Scientist: A phenylalanine sits at the end of a helix in the FZ domain of human Frizzled-9, just before a loop. That domain is our target, and the binder is a nanobody.

The target sequence is RGAAPCQAVEIPMCRGIGYNLTRMPNLLGHTSQGEAAAELAEFAPLVQYGCHSHLRFFLCSLYAPMCTDQVSTPIPACRPMCEQARLRCAPIMEQFNFGWPDSLDCARLPTRNDPHALCMEA

The starting nanobody is QWQLVESGGGLVQAGGSLRLSCTASGFTISEPPNGWYRQTAGNEREWVAFIFLNGDTLYADSVKGRFTISRDNAKNTVYLQMNSLKPEDTAVYYCAASPRGRIAGSWGQGTPVTVSS

Predicted starting complex, target first:
Amino acid sequence: RGAAPCQAVEIPMCRGIGYNLTRMPNLLGHTSQGEAAAELAEFAPLVQYGCHSHLRFFLCSLYAPMCTDQVSTPIPACRPMCEQARLRCAPIMEQFNFGWPDSLDCARLPTRNDPHALCMEA
Amino acid sequence: QWQLVESGGGLVQAGGSLRLSCTASGFTISEPPNGWYRQTAGNEREWVAFIFLNGDTLYADSVKGRFTISRDNAKNTVYLQMNSLKPEDTAVYYCAASPRGRIAGSWGQGTPVTVSS
């Protein structure tokens, strides 16, 4: 398994989120930042609504995961960050005409205790 | 073929008003449109307004009090009433639909709005 090169974060929602480099494919299966950005744009009203203060960071950690030369795979959010985002935002998402997406299932993310998987914490 | 078609854009003087419409049309109708976004040259597309499933509305701070989103579900149409327009509102306006169960939305081709000073 070869490491994909890091690329500059180009997704507008994810500029200034705390890291400047990302790697594709992401855990959601997008192969380009353009593909990721088109899907991420649906969340803009939810992010601006402000159901959860770290929602933007959480979403960006999945759609444009942090890339570093020291790790060969994308570094996603840890499961607790996902669970907090889901807890705070899922009730509001029903009013947006969709539920918490299967693609953002928190069970797919590493716990902070996983010695074989890096992840980002709030 | 199913598509979103925006209309109502144009050139208007500052302080003026425009009403945008977006209709979902085609053989198979998916979920009606539920939001408006806009994009200025050299910038990212920004959200403007959203109408919830229950009819409640949400607006970006930059347009709150000036813009009103509404929906006619029988016509699969969403509207954006834009009052007190400013030159900063100049953009291409896109409507969006987010069919139930889909993360990625559908976009129309956009309708340009130019607000002159």
């Amino acid at each position: 398994r070869g490491a994909a090169p890091c690329q500059a974060v180009e997704i507008p929602m994810c500029r200034g989120i705390g890291y400047n480099l990302t790697r594709m494919p992401n855990l959601l299966g997008h192969t380009s930042q353009g593909e990721a950005a088109a899907e991420l744009a649906e969340f803009a009203p939810l992010v601006q609504y402000g159901c959860h203060s770290h929602l933007r960071f959480f979403l960006c950690s999945l759609y444009a995961p942090m890339c570093t030369d020291q790790v060969s795979t994308p570094i996603p959010a840890c499961r607790p960050m996902c669970e907090q985002a889901r807890l705070r935002c899922a009730p509001i998402m029903e009013q947006f005409n969709f539920g918490w997406p299967d693609s953002l299932d928190c069970a797919r993310l590493p716990t902070r205790n996983d010695p074989h998987a890096l992840c980002m914490e709030a | 073929q199913w598509q979103l078609v925006e209309s109502g854009g144009g050139l208007v003087q500052a302080g003026g008003s425009l009403r945008l419409s977006c209709t979902a049309s085609g053989f198979t109708i998916s979920e009606p449109p539920n939001g408006w976004y806009r994009q200025t040259a050299g910038n990212e597309r920004e959200w403007v307004a959203f109408i919830f499933l229950n009819g409640d509305t949400l607006y970006a701070d930059s347009v709150k009090g000036r813009f009103t989103i509404s929906r006619d579900n029988a016509k699969n149409t969403v509207y954006l009433q834009m009052n007190s327009l400013k030159p900063e509102d100049t953009a291409v306006y896109y409507c969006a639909a987010s069919p139930r169960g889909r993360i990625a939305g559908s976009w129309g081709q956009g309708t340009p709005v130019t607000v002159s000073s």

Colleague: Structures and outcomes here are computed rather than measured, reflecting how a prediction rates each variant's interface. Numbering runs sequentially along each chain and follows no antibody scheme.

Scientist: What is the net effect of changing the binder's R to G at position 100 and A to P at position 104, both in CDR3?

Colleague: A predicted net loss in binding. Neither the starting design nor this variant has a reliable placement on the target, so contacts cannot explain it.

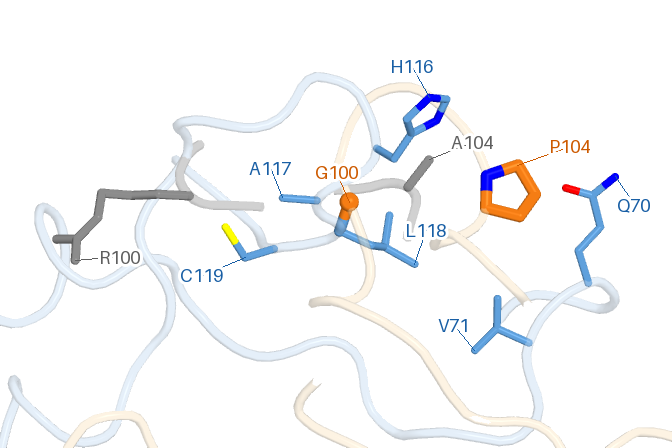
R to G at position 100 and A to P at position 104, with the old binder laid onto the new pose, old side chains gray, new ones orange, and target residues including Q70, V71 and L118 blue. Only one of the repeated predictions is pictured each time, with dashes for its possible hydrogen bonds; the text goes by what most predictions agree on, which may be fewer bonds.

Scientist: Is L to I at position 58 in CDR2, with I to L at position 103 in CDR3, better, worse or the same as the parent sequence?

Colleague: Worse, as modelled. Both substitutions keep the hydrophobicity and alter the branching, so shape may matter, but the pose remains uncertain.

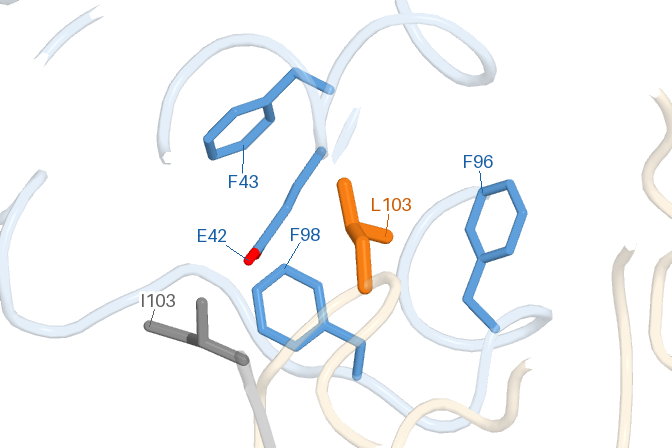
I to L at position 103, overlaid near target E42, F43, F96 and F98.

Scientist: Would N to E at position 54 in CDR2, with R to Y at position 100, be predicted to bind less well?

Colleague: Yes, it is expected to bind less well. Both make the binder more negative, though without a dependable pose I cannot tie that to any target residue.

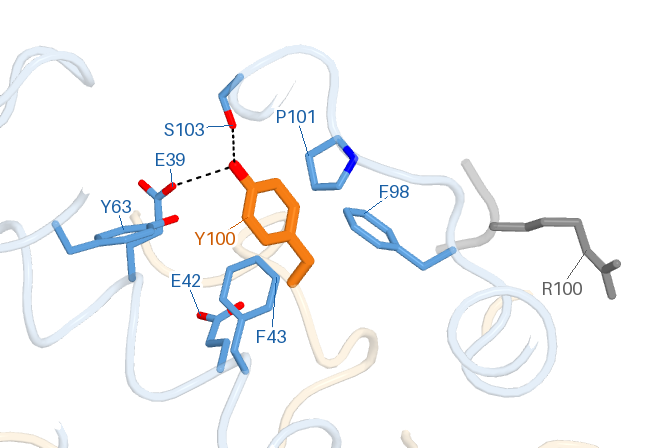
R to Y at position 100, overlaid near target E42, F43 and F98.

Scientist: Does F to D at position 50, with L to S at position 53, both in CDR2, weaken or strengthen the modelled grip?

Colleague: It weakens the predicted grip. Losing hydrophobic surface could be the cost, but the placement is still unresolved. The starting design remains the parent sequence.

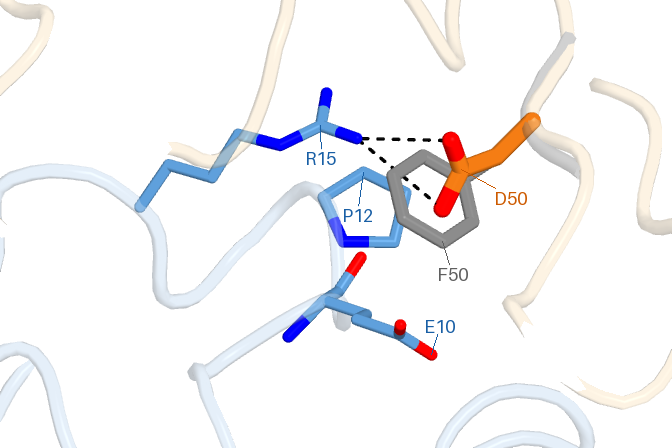
F to D at position 50, overlaid near target E10, P12 and R15.

Scientist: What is the net effect of P to Y at position 32 in CDR1 and F to I at position 52 in CDR2?

Colleague: A large gain in predicted binding, and this becomes the parent sequence. There is now a defined pose, with binder I52 against target Q95 and F96, the phenylalanine you mention. Binder Y32 only grazes target N97. Isoleucine may fit the helix end better than a bulky ring, or removing proline may free CDR1; their contributions are not separated.

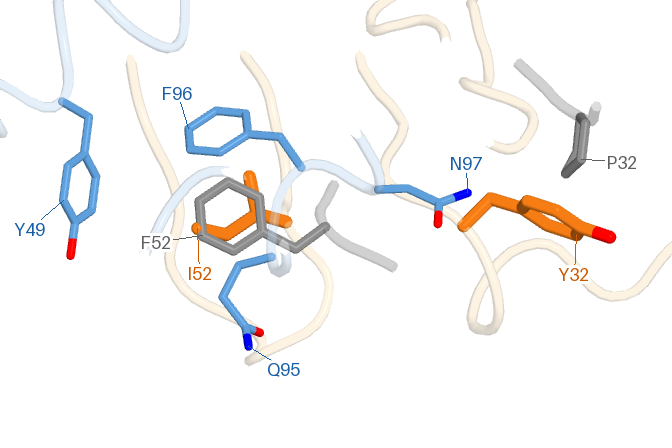
F to I at position 52 and P to Y at position 32, with target Y49, Q95, F96 and N97.

Scientist: Next come Y to N at position 59 in CDR2 and R to Q at position 102 in CDR3. The tyrosine brushes target Q48, and the arginine brushes target E42, N97 and F98. Better, worse or the same?

Colleague: About the same in the prediction, so neither is kept. Binder N59 lightly meets target Q48, and binder Q102 skims target N97. Such marginal contacts probably leave little to lose.

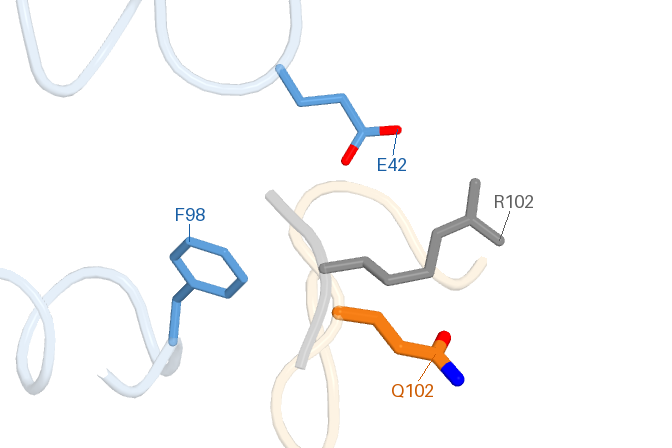
R to Q at position 102, with target E42 and F98.

Scientist: Take F to W at position 50 and G to D at position 101 in CDR3. The phenylalanine rests on target P45 and F96, while the glycine shares a backbone hydrogen bond with target N97. Would this be expected to bind less well?

Colleague: No, it is predicted to bind better and becomes the parent sequence. Binder W50 covers the same residues with a larger ring. Binder D101 keeps the backbone bond and adds a hydrogen bond to the backbone of target G99, while binder S98 gains one to that of target F96. Either broader packing or extra bonding could account for the gain.

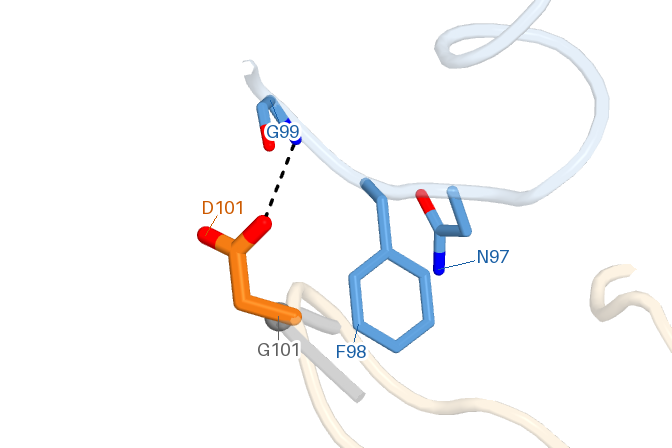
G to D at position 101, with target N97, F98 and G99.

Scientist: Consider D to T at position 101 and I to M at position 103. The aspartate holds target N97 and G99, and the isoleucine lies against target E42 and F98. Does the predicted grip weaken or strengthen?

Colleague: The modelled grip weakens greatly. Binder T101 turns to target E42, and binder M103 finds no stable partner. Binder S98 also loses hydrogen bonds to target F96 and N97. CDR3 seems to release the target loop, though either substitution could be responsible.

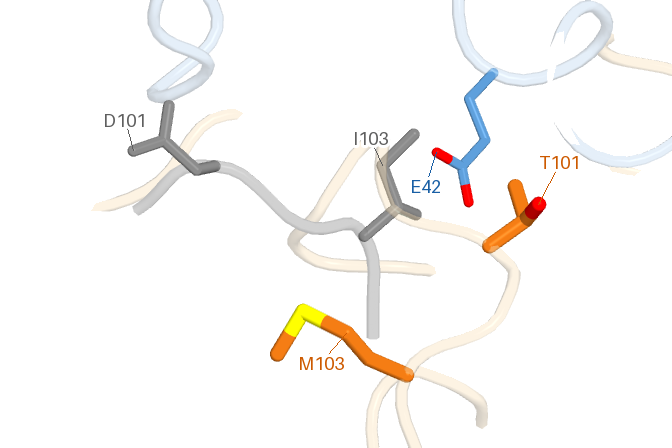
D to T at position 101 and I to M at position 103, overlaid near target E42.

Scientist: What is the net effect of L to V at position 58 and D to G at position 101? The leucine contacts target Y49 and F96, and the aspartate has those same loop bonds.

Colleague: A slight predicted loss. Binder V58 meets target Q48 and Y49 but misses F96. Binder G101 keeps the bond to target N97 but not G99, and binder R100 loses its salt bridge to target E94. New contacts, including binder D56 bonding to target Y49, may partly compensate.

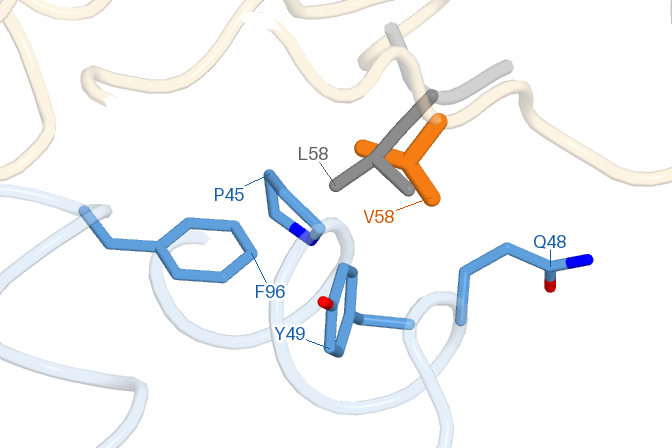
L to V at position 58, with target P45, Q48, Y49 and F96.

Scientist: Now pair L to V at position 58 with W to F at position 50. Both old residues touch target F96, the leucine also reaching target Y49 and the tryptophan target P45. Better, worse or the same?

Colleague: Computed binding is about the same, and the parent sequence stays. Binder F50 retains target F96, while binder V58 sits against target Q48 and Y49. Binder I52 adds packing with target Y49 and I92, perhaps offsetting the smaller side chains. Tryptophan itself appears dispensable.

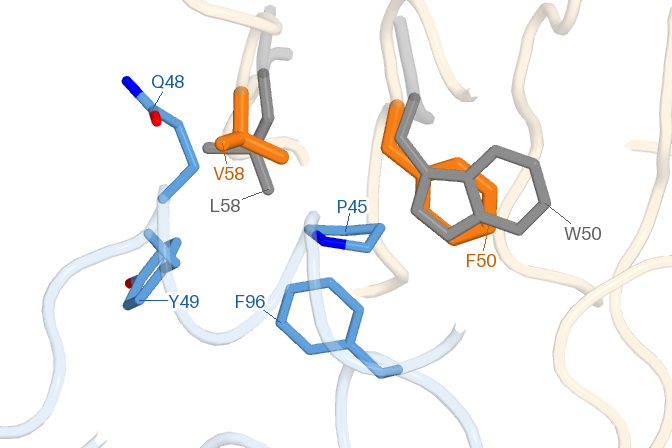
L to V at position 58 and W to F at position 50, with target P45, Q48, Y49 and F96.

Scientist: Would L to V at position 58, alongside P to R at position 99 in CDR3, be predicted to bind less well? The leucine lies on target Y49 and F96, and the proline just grazes target N97.

Colleague: Yes, it is expected to bind less well. Binder V58 touches only target Q48, and binder R99 has no lasting contact. Binder S98 and R100 lose contacts with target N97, and the salt bridge to target E94 goes. Thinner packing combined with a rearranged CDR3 may explain it.

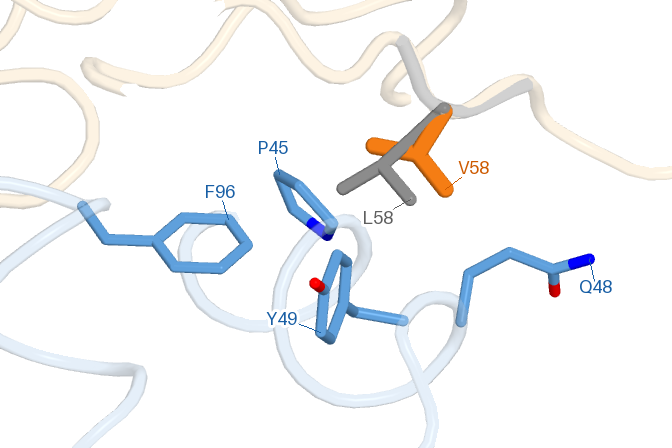
L to V at position 58, beside target P45, Q48, Y49 and F96.

Scientist: Take I to N at position 52 and R to T at position 100. The isoleucine meets target Q95 and F96; the arginine pairs with target E94 and leans on target N97 and F98. Is the computed grip weaker or stronger?

Colleague: Far weaker, as modelled, and the pose shifts. Binder N52 still touches target F96 and hydrogen-bonds to the backbone of target Q95, but binder T100 has no consistent partner. A polar amide may suit that aromatic surface poorly, and threonine lacks arginine's reach and charge.

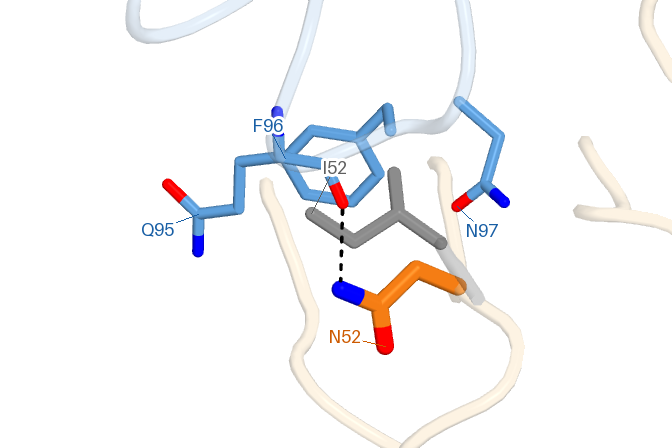
I to N at position 52, overlaid near target Q95, F96 and N97.

Scientist: Starting from those same parent contacts, what is the net effect of I to L at position 52 and R to G at position 100?

Colleague: A net loss in expected binding. Binder L52 keeps target Q95 and F96, but binder G100 only skims target N97 and F98, and binder D101 loses its loop bonds. That points toward the missing arginine, although leucine's shape may contribute.

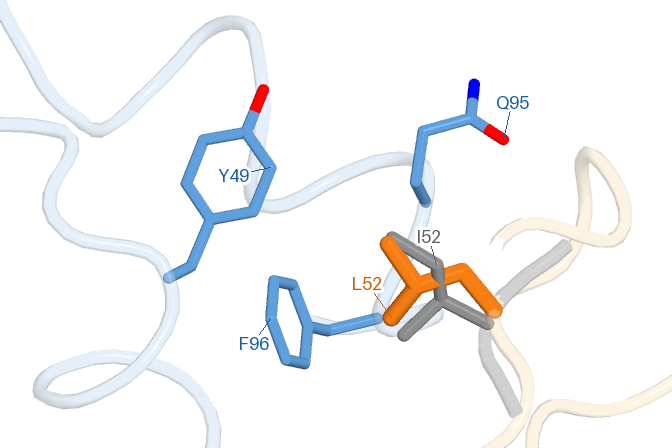
I to L at position 52, with target Y49, Q95 and F96.

Scientist: Is P to R at position 99, with D to G at position 101, better, worse or the same? The proline brushes target N97, and the aspartate bonds to target N97 and G99.

Colleague: Better in the prediction, and both are kept. Binder R99 scarcely meets target N97, while binder G101 bonds backbone to backbone with target G99. In the binder's framework, Y37 gains a hydrogen bond to the backbone of target E42, and E44 settles against target A37 and A38. The salt bridge to target E94 is lost.

Each substitution loses ground when paired with valine at position 58, the glycine only slightly, so context matters. Together they may give CDR3 the flexibility to reseat. Framework contacts alone cannot explain the gain, since similar ones appear in the other R99 variant.

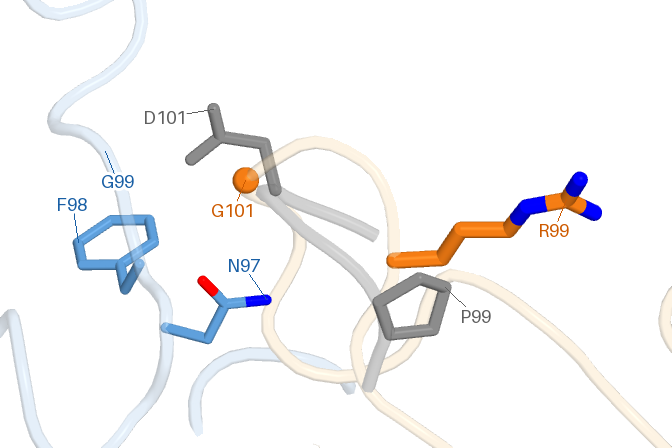
D to G at position 101 and P to R at position 99, with target N97, F98 and G99.

Scientist: Which design is best overall?

Colleague: That last variant, which carries Y32, W50, I52 and R99, with position 101 back to glycine. Its predicted binding is far better than the start's, and its interface is modelled with confidence.

Its sequence is QWQLVESGGGLVQAGGSLRLSCTASGFTISEYPNGWYRQTAGNEREWVAWIILNGDTLYADSVKGRFTISRDNAKNTVYLQMNSLKPEDTAVYYCAASRRGRIAGSWGQGTPVTVSS

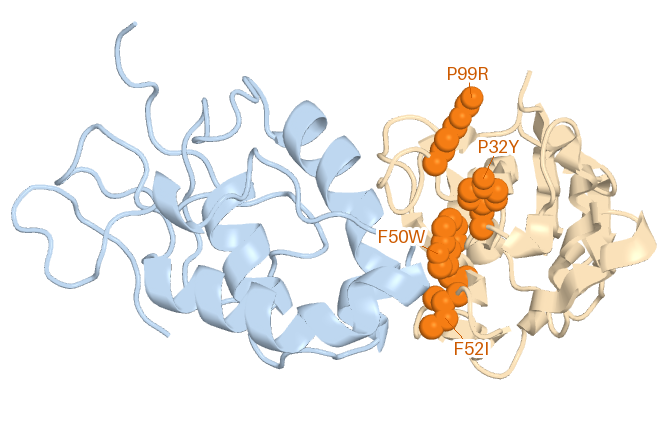
The whole final complex, with the target pale blue, the binder pale orange, and side chains that differ from the start as orange spheres.

Scientist: What does this target want from a binder?

Colleague: The predictions favor hydrophobic cover over target F96 and nearby P45 and Y49, supplied by an aromatic at binder position 50, isoleucine at 52 and leucine at 58. Binder W47 extends that cover to target A44 and Q48.

Hydrogen bonds border this patch, from the backbone of binder L53 and N54 to target Q95, from binder S98 to target N97, and from binder G101 to target G99. Target E42 takes a salt bridge from binder R102 and backbone bonds from binder I103 and A104, while that isoleucine lies against target F43, L46 and F98.

The predictions also favor pairing binder R99 with G101, and keeping R100: every variant replacing it fares worse, although the best design lacks its salt bridge. They disfavor small polar residues at binder positions 50 and 52, and leucine or methionine at 103, though each of these cautions rests on paired substitutions.